The binder covers a mixed surface on the cobalamin biosynthesis protein CbiX: loops rich in charged residues, a helix with acidic side chains around a phenylalanine, and a helical patch of two leucines and a histidine.

Target sequence: MKAVIYICHGSRLKAAKEEAVAFITSCMNRVEANIQEICFLELANPSIEEGFRTCVKRGATEIVAIPVFLLAAGHVKKDIPFELRKLNEEYPDIKIVYGNPFGVSEVLVKAVYNGSGIKDYKEEVTLLLVARGSSDPETLQDIKWISSLFQKEENIKEVEVCYLAAAEPKFDERLKEIVEQKERNIVVLPYLLFTGLLMKHVEKEVRQYESEEIKISPYLGKNVAFREMLIQKTEEILKGDQYVSTYSAS

Starting minibinder, 67 residues: MEFEFYDDNGYLIRVYIERLPDGRYRVRVFRYRERFGEFEQYDSRESKKKKLFFFIDDDYELPVDLN

All structures here, and all verdicts on whether binding rises, falls or holds, are computed rather than measured. Each step mutates the incumbent, the best binder so far.

How does D43Y+D59Q change binding to the target?

Prediction: It erodes binding severely. In the incumbent, D43 forms a salt bridge with target K170 and hydrogen-bonds to the backbone of target A166, while D59 hydrogen-bonds to target S11 and the R12 backbone. The variant cannot be placed reliably, and either lost carboxylate could be responsible.

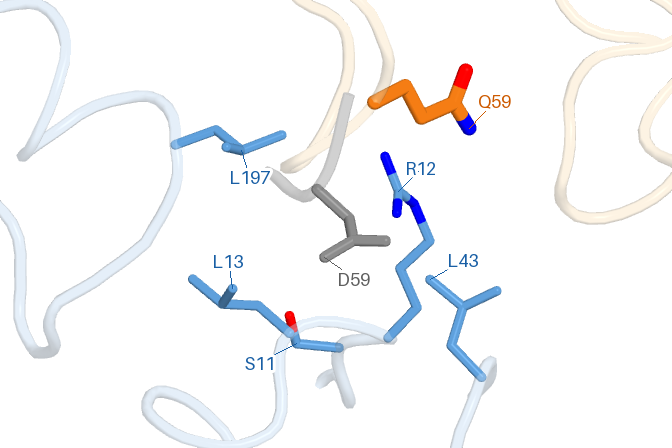
D59Q, with the old side chain gray, the new one orange, and target residues including S11, R12 and L43 blue. Only one of the repeated predictions is pictured each time, with dashes for its possible hydrogen bonds; the text goes by what most predictions agree on, which may be fewer bonds.

R45Y would impair recognition of the target: true or false?

Prediction: True, recognition would suffer. Binder R45 lies against target K170 and pairs with target D172. The tyrosine variant has no dependable binding geometry; a rigid ring may fit poorly among these charges.

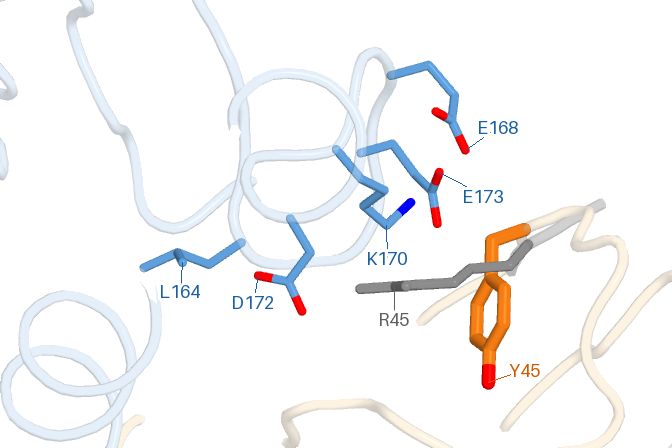
R45Y near target K170, D172 and E173.

Suppose D57L is swapped in. Would that be an upgrade for binding?

Prediction: No, a steep downgrade. Binder D57 hydrogen-bonds to target H9 and H75, though it sits close to the like-charged target E42. With leucine, no convincing complex emerges, suggesting that this polar site rejects a bulky hydrophobic group.

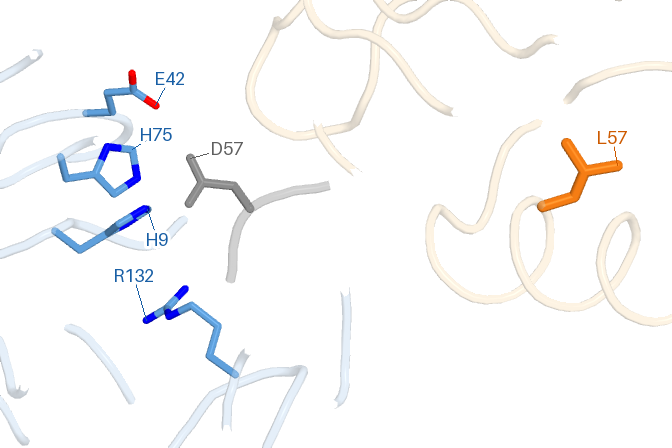
D57L laid onto the earlier design's pose, with target H9, E42, H75 and R132.

Is F55H+D58L an upgrade?

Prediction: No, more of a sidegrade, so the incumbent stays. Binder F55 rests on target L198 and H201, whereas histidine keeps only H201. Binder D58 gives up its salt bridge to target R132 and its packing on L198, and leucine merely grazes target L197. The contacts do not explain why these losses cost so little.

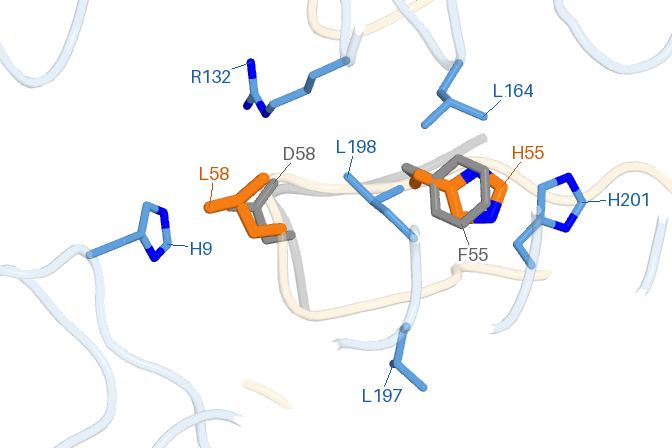
F55H+D58L near target R132, L197, L198 and H201.

Which tag fits R45L: better, worse or tie?

Prediction: Tie, and it is not kept. Leucine loses the salt bridge to target D172 and only brushes target K170. It also removes a positive charge beside that lysine, which may offset the loss.

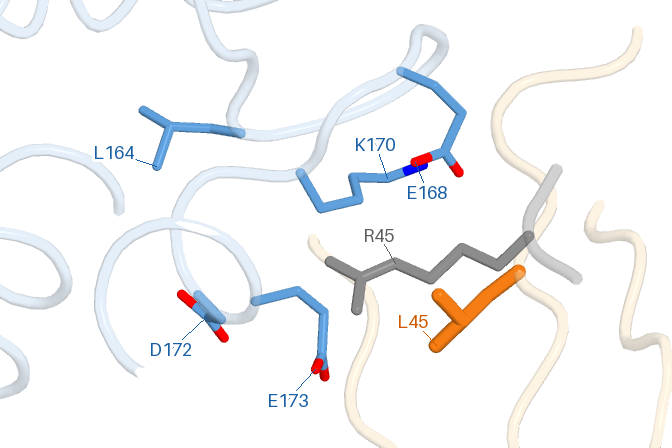
R45L near target K170, D172 and E173.

What does S44A do to binding?

Prediction: It boosts binding, and the variant becomes the incumbent. Serine and alanine at this strand position both hydrogen-bond to target K170 through the binder's backbone, so the contacts leave the gain unexplained.

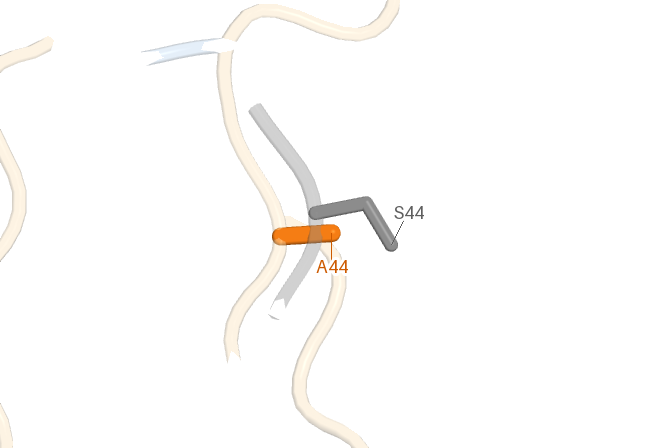
S44A, with no target residue close enough to be drawn.

Is it true that E38R+D43E would impair recognition?

Prediction: True, recognition would be impaired. Binder position 38 has no steady target contact either way. E43 retains the links to target A166 and K170, but binder A44 and R45 lose their hold on target K170, and R45 its bridge to D172. The longer acid may displace the strand, although the charge reversal at 38 could contribute.

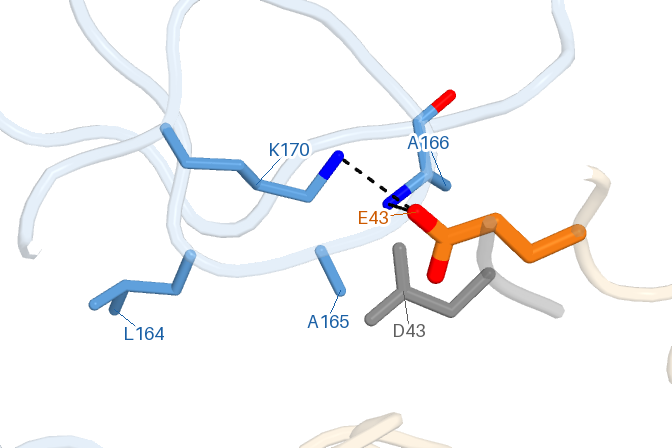
D43E near target A165, A166 and K170.

Suppose the binder takes on Y6R+D57G. Would binding get an upgrade?

Prediction: No, more of a wash, and neither mutation is kept. Binder position 6 has no lasting target contact before or after. Glycine drops the hydrogen bond to target H9 and just skims target R132, but relief from repulsion with target E42 may compensate.

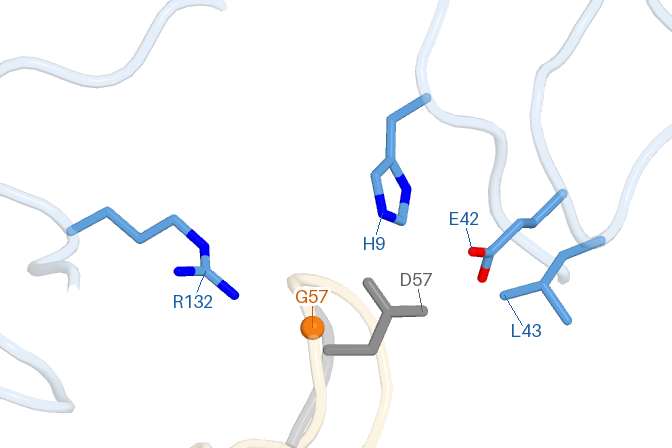
D57G near target H9, E42 and R132.

Is D43V+D57M an upgrade?

Prediction: No, a major downgrade, with no trustworthy placement on the target. Hydrophobic side chains replace the aspartates that engage target K170, A166 and H9. Losing those polar links is a plausible cause, but the blame cannot be divided.

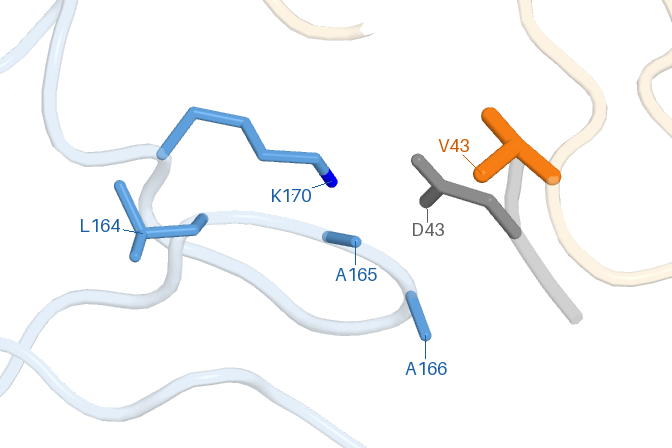
D43V near target A165, A166 and K170.

Better, worse or tie: which describes Y42E+L52F?

Prediction: Better by a wide margin, and both mutations join the incumbent. Binder Y42 grazes target A165 and A166, while its glutamate replacement grazes A166 and R132. Position 52 makes no steady target contact with either side chain, yet on its strand binder F53 gains packing on target H201, and F55 on target L197. The pair may seat that strand better, though neither mutation is tested alone.

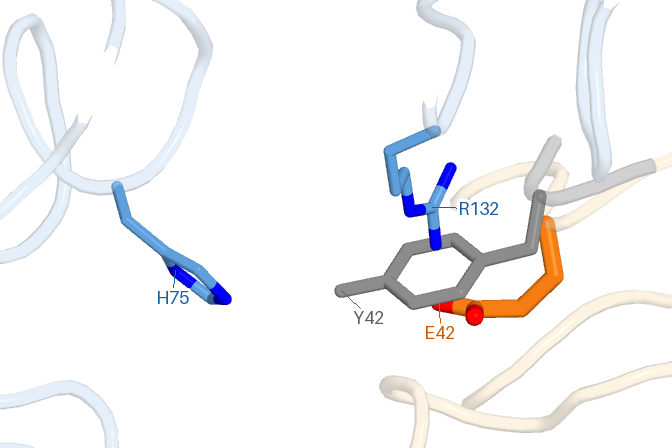
Y42E near target H75 and R132.

How does A44S+V64I affect binding?

Prediction: It leaves binding about as is, and the incumbent stands. Binder position 44 keeps its backbone bond to target K170, and 64 has no steady contact either way. Elsewhere, binder N9 and Y11 lose contacts while R33, R45 and D59 gain some. Alanine's earlier advantage may therefore depend on context.

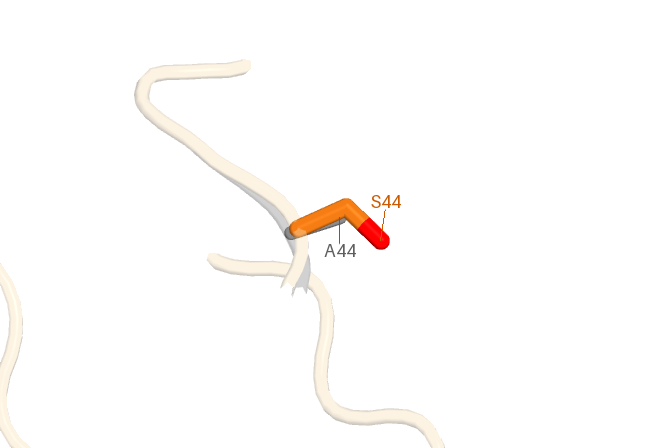
A44S, with no target residue near enough to show.

R45N+D57H would impair recognition: true or false?

Prediction: True, and severely. In this incumbent, R45 pairs with target D172 and E173, and D57 bonds to target H9 and H75. The variant's position on the target is uncertain. Since 45 tolerates leucine, a histidine too bulky for 57 is a reasonable suspect, but asparagine at 45 is not cleared.

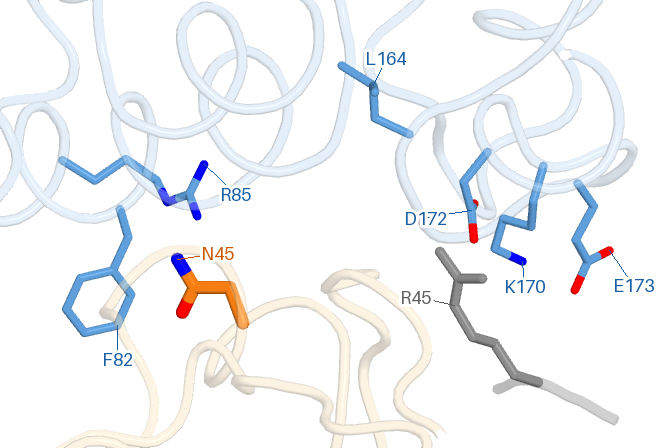
R45N laid onto the earlier design's pose, with target K170, D172 and E173.

Would swapping in D43L+D57H be an upgrade for binding?

Prediction: No, a large downgrade. Binder L43 loses the bridge to target K170 and scarcely reaches A166. H57 trades hydrogen bonds to target H9 and H75 for a glancing contact with R132. Binder R35 and R45 each lose a salt bridge too, although R33 gains one, suggesting that the disturbance spreads.

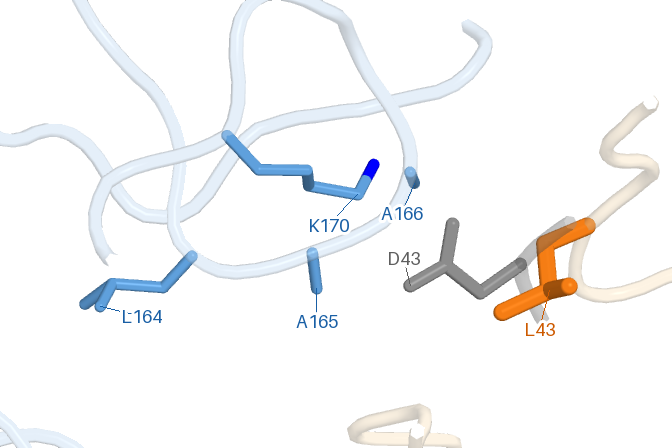
D43L near target A165, A166 and K170.

Is Y6R+D57N an upgrade?

Prediction: Yes, an upgrade, and both mutations are carried forward. Binder N57 loses the bond to target H75, keeps the one to H9, and now hydrogen-bonds to target E42. An amide of aspartate's size can donate to the carboxylate that aspartate repels. Binder D59 also gains a salt bridge to target R12, while Y11 loses its contacts. R6 makes no steady contact, so asparagine is the likelier cause, though it is not isolated.

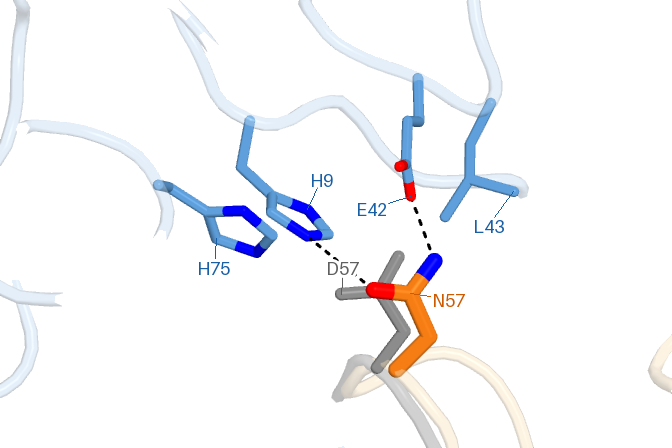
D57N near target H9, E42 and H75.

Should D43S+D58Q be tagged better, worse or tie?

Prediction: Worse, by a lot. Binder S43 keeps the bond to the backbone of target A166 but loses the K170 bridge and A165 packing. Q58 lies against target H9, R132 and L198 without a salt bridge. An earlier variant tolerates losing D58, which points tentatively to position 43.

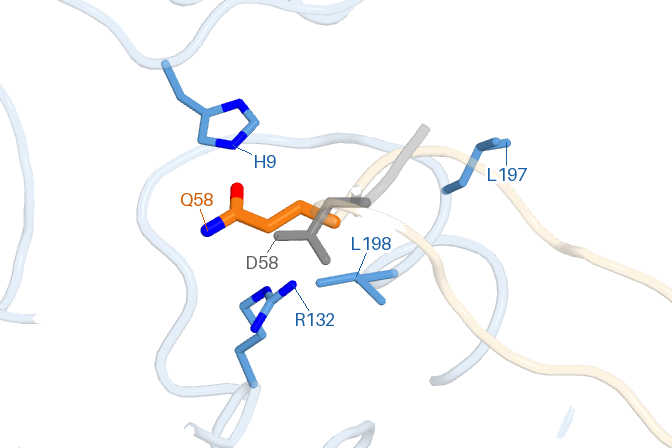
D58Q near target H9, R132 and L198.

The best design overall carries Y6R+Y42E+S44A+L52F+D57N. Its complex is modelled with confidence, and it is predicted to bind far better than the start.

Final sequence: MEFEFRDDNGYLIRVYIERLPDGRYRVRVFRYRERFGEFEQEDARESKKKKFFFFINDDYELPVDLN

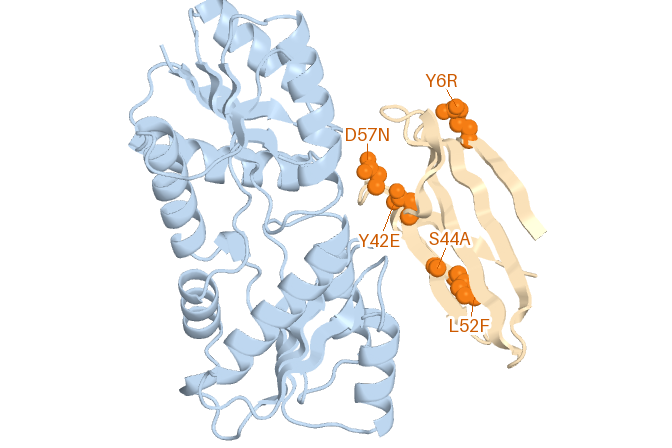
The whole final complex, with the target pale blue, the binder pale orange, and side chains that differ from the start as orange spheres.

The predictions favor short polar side chains at two binder positions. At 43, aspartate reaches both target K170 and the A166 backbone; every replacement, even glutamate, fares worse, though always alongside another mutation. At 57, asparagine suits target H9 and E42, aspartate and glycine appear workable, and variants bearing leucine, methionine or histidine fare very poorly.

Around these, the favored model sets binder F53 and F55 on the target's L197, L198 and H201 patch, and F36 on target F82. Binder R33 and R35 meet the acidic region around target D79, while binder E40, D58 and D59 pair with target K78, R132 and R12, respectively. Several of these contacts go untested, and 55 and 58 show some latitude. Binder R45 pairs with target D172 and can give way to leucine, but tyrosine is best avoided there. Finally, the predictions favor glutamate at binder 42 together with phenylalanine at 52, and less consistently alanine at 44, although these side chains make little or no contact with the target.